User: What surface does this minibinder cover on its target, a DUF1127 domain-containing protein from an unclassified Methylobacterium?

Target: MRAGLSRAAMNRRVLHRLSTLSERELKDIGLTPQDVADAAVPGPRDATDLLIGRRDERRRARGAGRWPSV

Starting binder: SALREAFEAAERAIDRVLPNNPELRENYKSTIRHYYEKIAASAEDSPDDGEPPSDELLFRLLARTLAEQAREEAAQ

Computed backbone of the complex, before any changes:
Amino acid sequence: MRAGLSRAAMNRRVLHRLSTLSERELKDIGLTPQDVADAAVPGPRDATDLLIGRRDERRRARGAGRWPSV
Amino acid sequence: SALREAFEAAERAIDRVLPNNPELRENYKSTIRHYYEKIAASAEDSPDDGEPPSDELLFRLLARTLAEQAREEAAQ
């Protein structure tokens, strides 16, 4: 069958590590506790792609002032 | 760049940890490369030169976590 770790298993280890960080530590790397909680939900999407995408959206939206508050 | 240097160092660490298991080594390196490419692409789209440490810090955290996991697997 297969002998190596899947991307999903590697991402799970990463998410566990991120869940041990404080909100301040997450902010230093451009993340929020909500990002980590959302990425931890099992699903077909690559969790790390979600996290990086959220950081990217925030950077671009900073100049636009368009963050949804609902 | 510091981000590229961190990526190259992460690949060398995987090579050191998994010298005799090329399939597993390639799995780790492809995942590390995926993380690097995503973070690097984000940096190019946002040329805010005041924030390069957060990209490097994120990548170093991801790469260190995987190197630790690879070390555990090599010990098995």

Advisor: The binder's second and third helices cover a mostly helical surface, where the target's hydrophobic Met10, Val14, Leu18, Ile29 and Ile52 lie among charged residues, including Arg13, Arg17, Arg55 and Arg59. All structures and effects here are computed predictions and may not reflect real binding. Each variant makes replacements in the template, the best binder so far.

User: Binder Tyr35 hydrogen-bonds to target Asn11 and touches Val14 and Thr48, while binder Ala43 grazes target Arg59. With tyrosine 35 to phenylalanine and alanine 43 to aspartate, which way would binding move?

Advisor: Probably nowhere, by prediction, so the template stays. Phe35 loses the hydrogen bond and meets target Arg7, Met10, Thr48 and Ile52, while Asp43 forms a salt bridge with Arg59. Gains and losses may cancel.

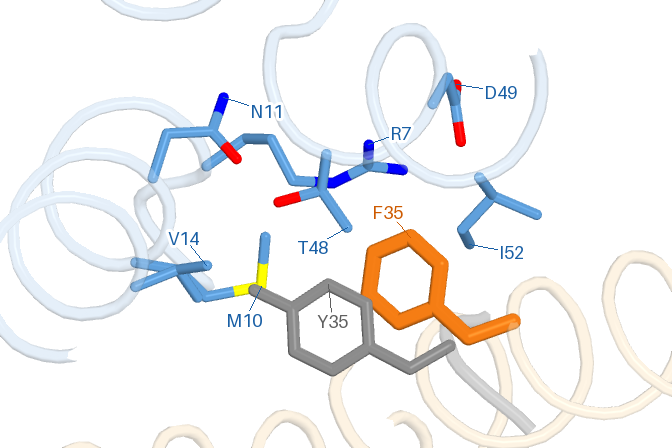
Tyrosine 35 to phenylalanine near target Met10, Asn11 and Thr48, with the old side chain gray, the new orange and target residues blue. In every panel, a dashed line is a polar contact in that particular model; only those that persist from model to model count as bonds in the text.

User: In the third helix, Pro53 has no steady target contact and Leu57 grazes target Asp28 and Ile29. Are proline 53 to arginine and leucine 57 to lysine bad news?

Advisor: No, good news: predicted binding rises, and both enter the template. Contacts are essentially unchanged and don't explain it. Lys57 may suit the nearby acidic Asp28, but neither replacement can be credited alone.

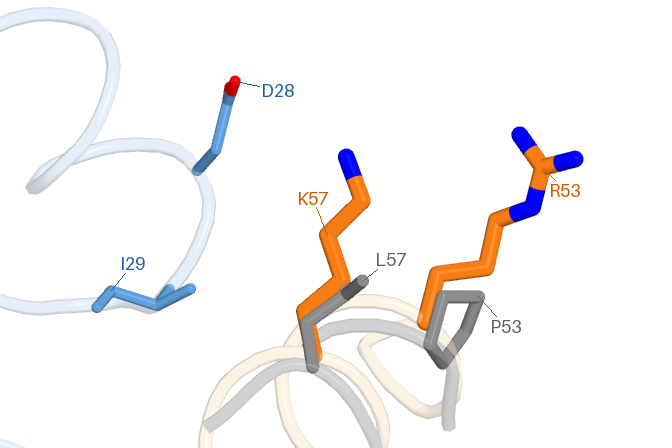
Proline 53 to arginine and leucine 57 to lysine, with target Asp28 and Ile29.

User: Binder Ile14 makes no steady target contact, and binder Leu66 rests on target Met10. Isoleucine 14 to leucine with leucine 66 to valine: good idea or bad?

Advisor: Neither, really. Predicted binding holds steady, and neither is kept. Leu14 stays off the interface and Val66 still reaches Met10, so a smaller hydrophobic group seems adequate.

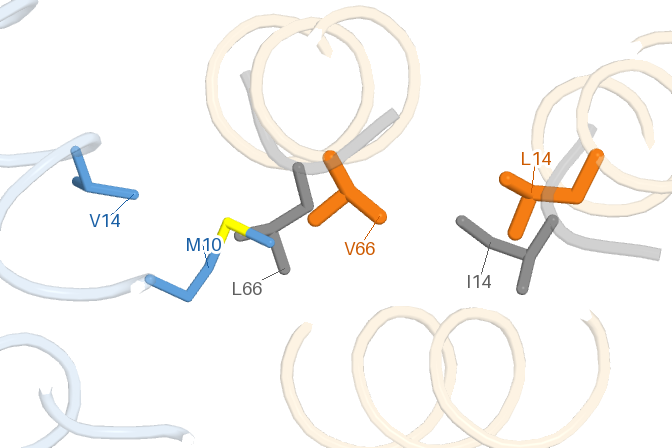
Isoleucine 14 to leucine and leucine 66 to valine, with target Met10 and Val14.

User: Binder Leu61 lies against target Arg17. Where would leucine 61 to tyrosine send binding?

Advisor: Sharply downward, the prediction says, so leucine stays. Tyr61 touches target Arg17, Leu18 and Leu21, but binder Thr65 shifts away from target Arg13. The ring may be too bulky to let the helix sit well.

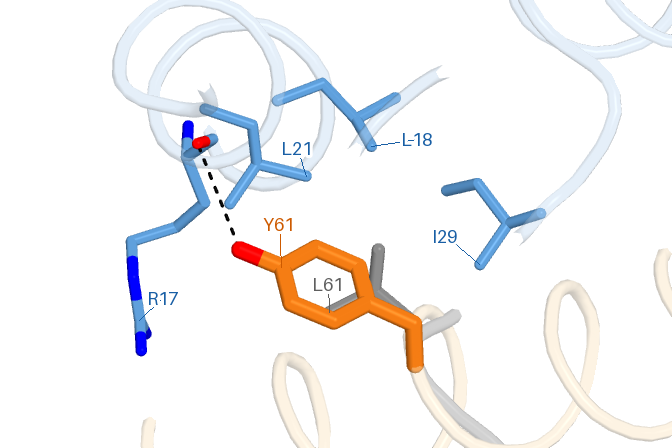
Leucine 61 to tyrosine, with target Arg17, Leu18 and Leu21.

User: Binder Glu23 has no steady target contact. Is glutamate 23 to methionine bad news?

Advisor: No, it's neutral news for predicted binding, and it isn't kept. Met23 finds no steady partner either, which probably explains the indifference.

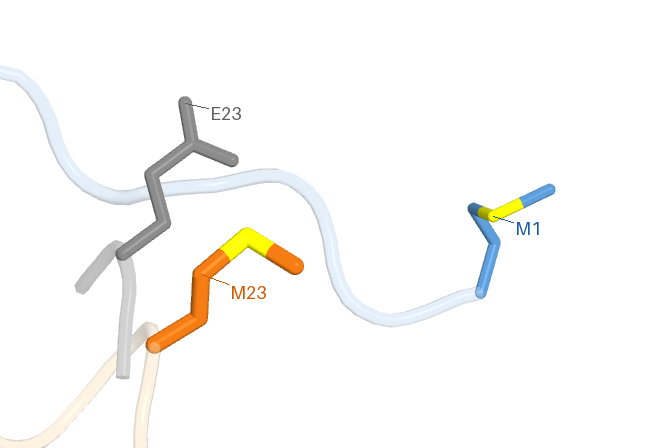
Glutamate 23 to methionine, with target Met1.

User: In this template, binder Tyr35 touches target Thr48. Is tyrosine 35 to arginine a good idea?

Advisor: Neither good nor bad: modelled binding holds, and tyrosine stays. Arg35 hydrogen-bonds to target Asn11 and Thr48, while binder Thr31 loses its bond to target Arg7, perhaps an even trade.

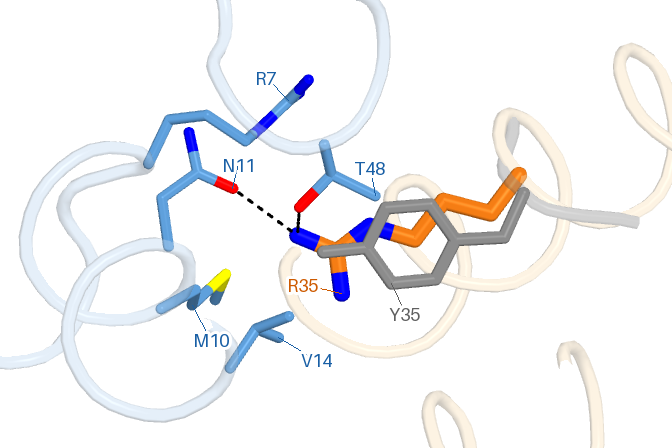
Tyrosine 35 to arginine, with target Arg7, Asn11 and Thr48.

User: Binder Leu24 has no lasting target contact. Which direction does leucine 24 to valine take binding?

Advisor: It is expected to stay flat, leaving the template unchanged. Val24 meets target Gly4, a peripheral contact that seems to add little.

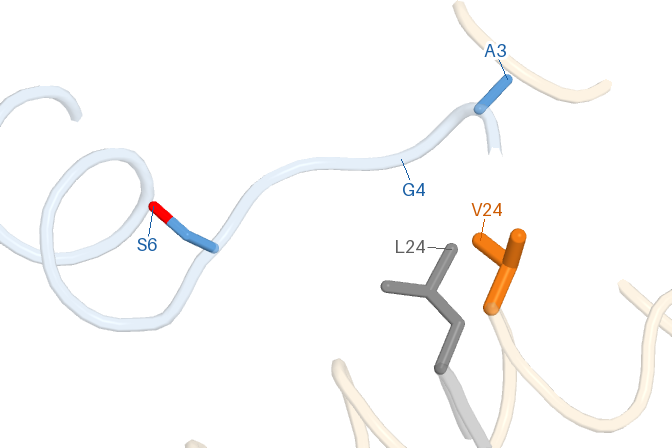
Leucine 24 to valine, with target Ala3, Gly4 and Ser6.

User: Binder Thr65 sits against target Arg13 and Val14. Is threonine 65 to alanine bad news?

Advisor: No, predicted binding improves, and Ala65 joins the template. It keeps both contacts and adds target Arg17, while binder Tyr35 gains target Asp46 and Ile52. Alanine is small and favors helices, so it may allow a snugger fit.

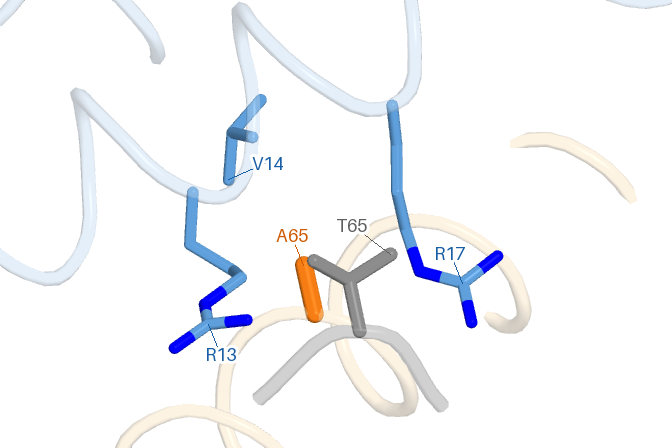
Threonine 65 to alanine, with target Arg13, Val14 and Arg17.

User: Binder Arg64 touches target Arg17, positive beside positive. Arginine 64 to threonine: good or bad?

Advisor: Good: predicted affinity rises, and this becomes the template. Uncharged Thr64 still touches Arg17, probably keeping the contact without the repulsion.

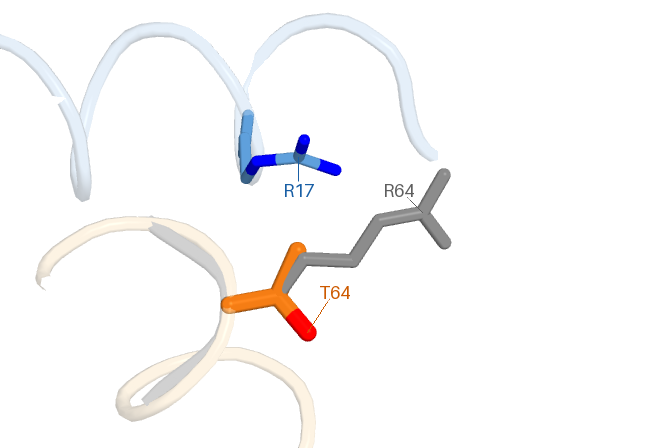
Arginine 64 to threonine, with target Arg17.

User: Binder Ala65 now nestles against target Arg13 and Val14. How would binding move with alanine 65 to glutamine?

Advisor: Downward, by prediction, so alanine remains. Gln65 touches those two and Arg17, but binder Tyr28 and Thr31 lose target Met10 and Arg7, respectively. Since alanine also beats threonine, space here seems tight.

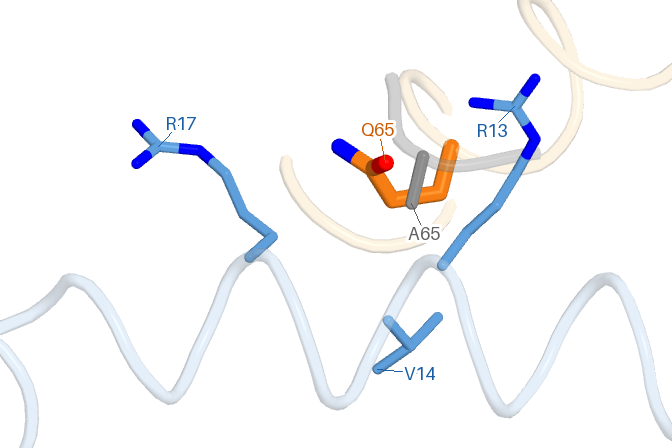
Alanine 65 to glutamine, with target Arg13, Val14 and Arg17.

User: Binder Glu68 forms salt bridges with target Arg13 and Arg17. Is glutamate 68 to glutamine bad news?

Advisor: Yes, predicted binding suffers, and glutamate stays. Gln68 still touches Arg13 but loses both bridges. The two side chains are similar in shape, so charge is probably what matters.

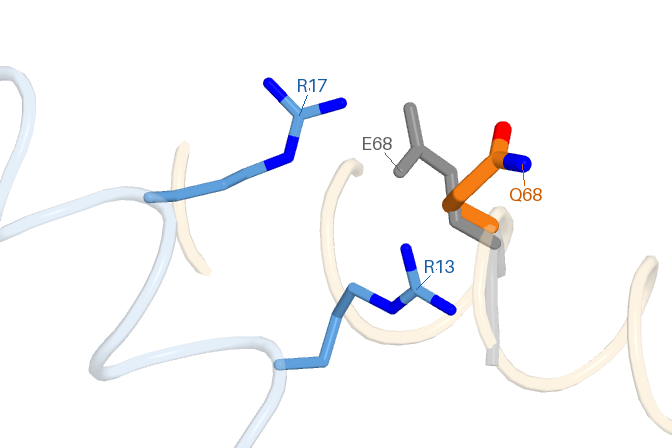
Glutamate 68 to glutamine, with target Arg13 and Arg17.

User: Binder Tyr28 leans on target Met10. Is tyrosine 28 to histidine a good idea?

Advisor: A bad one: computed binding drops, so it is set aside. His28 only brushes target Ser6, and binder Thr31 also lets go of Met10. The smaller, more polar ring seems a poor cover for methionine.

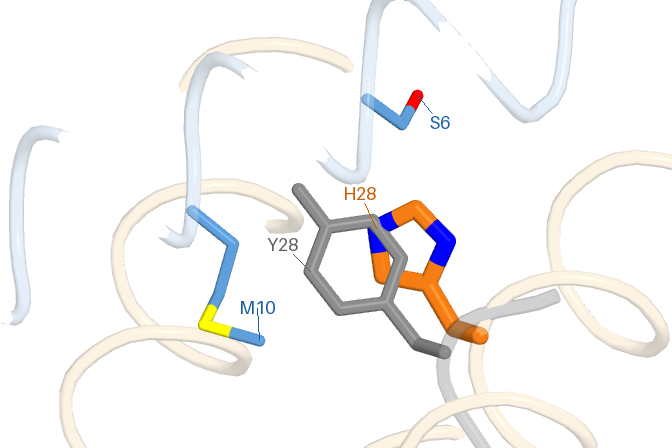
Tyrosine 28 to histidine, with target Ser6 and Met10.

User: Binder Leu62 contacts target Val14 and Thr48. Where does leucine 62 to valine take binding?

Advisor: Steeply downward in the prediction, so leucine is retained. Val62 reaches only Val14, and binder Tyr35 shifts off target Asp46 and Ile52. Leucine's length seems necessary to fill this central space.

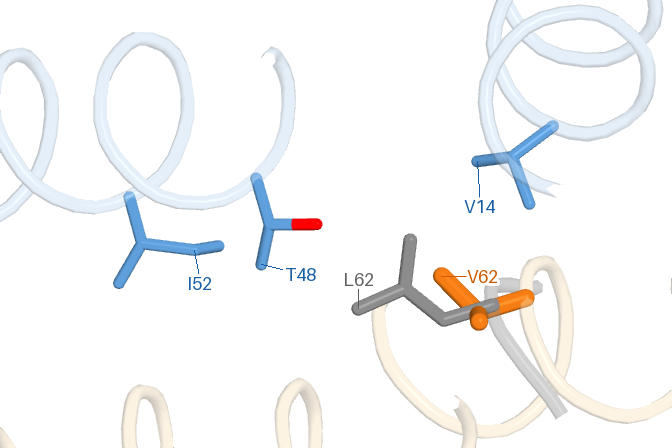
Leucine 62 to valine, with target Val14, Thr48 and Ile52.

User: Back to binder Leu66, on target Met10. Is leucine 66 to glutamate bad news?

Advisor: Yes, predicted binding suffers badly, and the template stands. Glu66 still touches Met10, but binder Thr31 loses target Arg7 and Met10. Valine is tolerated here, so placing a charge against a hydrophobic patch is the likely cost.

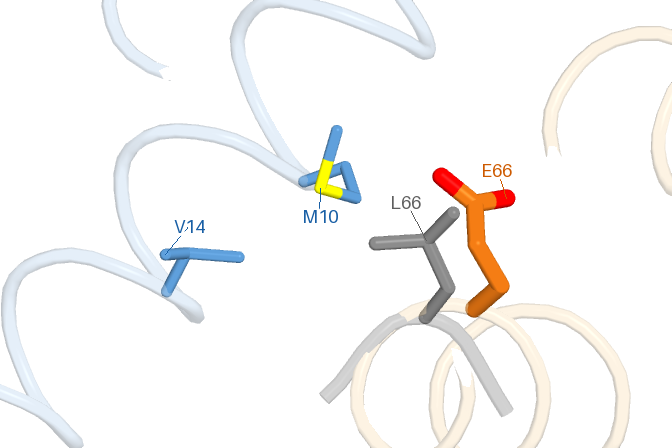
Leucine 66 to glutamate, with target Met10 and Val14.

User: Binder Thr31 hydrogen-bonds to target Arg7 and touches Met10. Binder Tyr35 bonds to target Asp46 and touches Thr48 and Ile52. Threonine 31 to isoleucine plus tyrosine 35 to phenylalanine: good or bad?

Advisor: Bad: expected binding falls steeply, and neither is adopted. Both hydrogen bonds vanish with the hydroxyls. Ile31 touches only Arg7, and Phe35 moves to Arg7 and Met10 while keeping Thr48. The earlier Phe35 variant holds steady, which casts suspicion on Ile31, but its template and companion replacement differ, so the cause is uncertain.

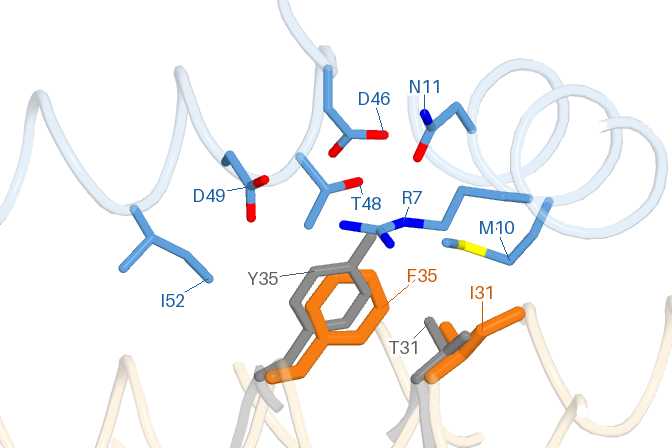
Threonine 31 to isoleucine and tyrosine 35 to phenylalanine, with target Arg7, Met10, Asp46 and Thr48.

User: Binder Ser42 hydrogen-bonds to target Asp56 and Arg59. Which way does binding go with serine 42 to phenylalanine?

Advisor: Probably nowhere, the prediction suggests, so serine stays. Phe42 lies across target Asp56, Arg59 and Arg60, and this broader contact may offset the lost bonds.

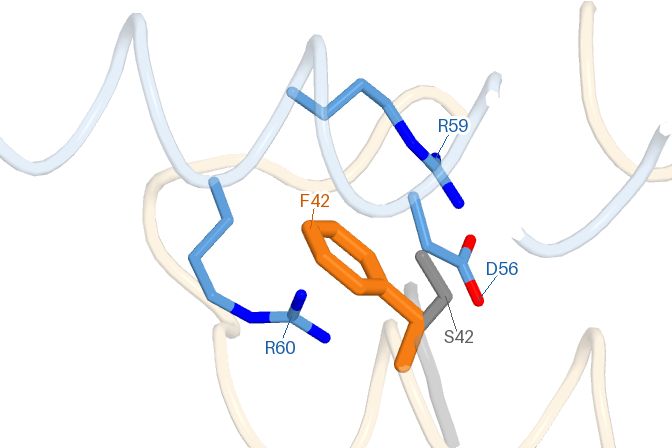
Serine 42 to phenylalanine, with target Asp56, Arg59 and Arg60.

User: Binder Asp55 forms salt bridges with target Arg55 and Arg59. Is aspartate 55 to glutamate bad news?

Advisor: Yes, modelled binding weakens, and aspartate is kept. Glu55 preserves both bridges, but binder Ser46, Ser54 and Leu58 lose contacts with target Arg59, Ile29 and Arg55, respectively. The extra length may push these neighbors away.

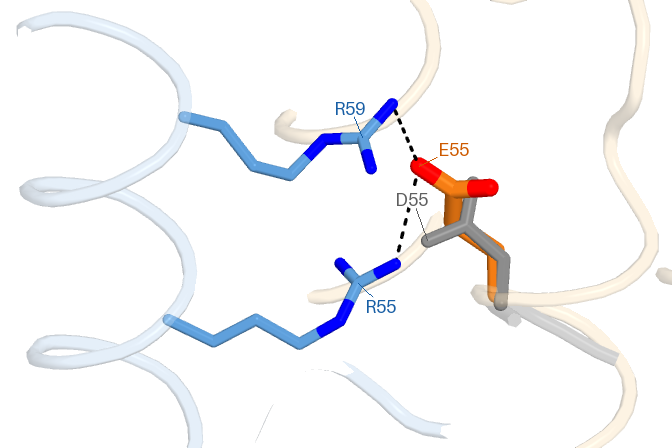
Aspartate 55 to glutamate, with target Arg55 and Arg59.

User: Which design is best overall?

Advisor: The template carrying proline 53 to arginine, leucine 57 to lysine, arginine 64 to threonine and threonine 65 to alanine. It is predicted to bind far better than the start, with a confidently modelled interface.

Final binder: SALREAFEAAERAIDRVLPNNPELRENYKSTIRHYYEKIAASAEDSPDDGEPRSDEKLFRLLATALAEQAREEAAQ

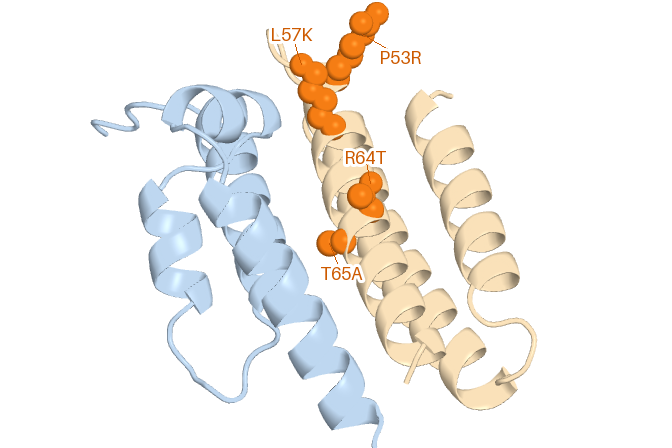
The whole final complex, with the target pale blue, the binder pale orange and side chains that differ from the start as orange spheres.

User: What does this target want from a binder?

Advisor: The predictions favor a closely fitted hydrophobic center: binder Leu62 against target Val14 and Thr48, Leu61 beside target Leu18, a small Ala65, and Tyr28 with a nonpolar residue at 66 covering target Met10. Around it, they favor acids facing the target's arginines, with Glu68 at Arg13 and Arg17 and the short Asp55 at Arg55 and Arg59, plus an uncharged residue at binder position 64. Binder Arg53 and Lys57 are supported only as a pair, and Thr31 is safest retained.

Binder positions 23, 24, 35 and 42 tolerate some change without predicted gain. The predictions argue against bulk at 61 or 65, shortening 62, histidine at 28, arginine at 64, an acid at 66, neutralizing 68 and lengthening 55.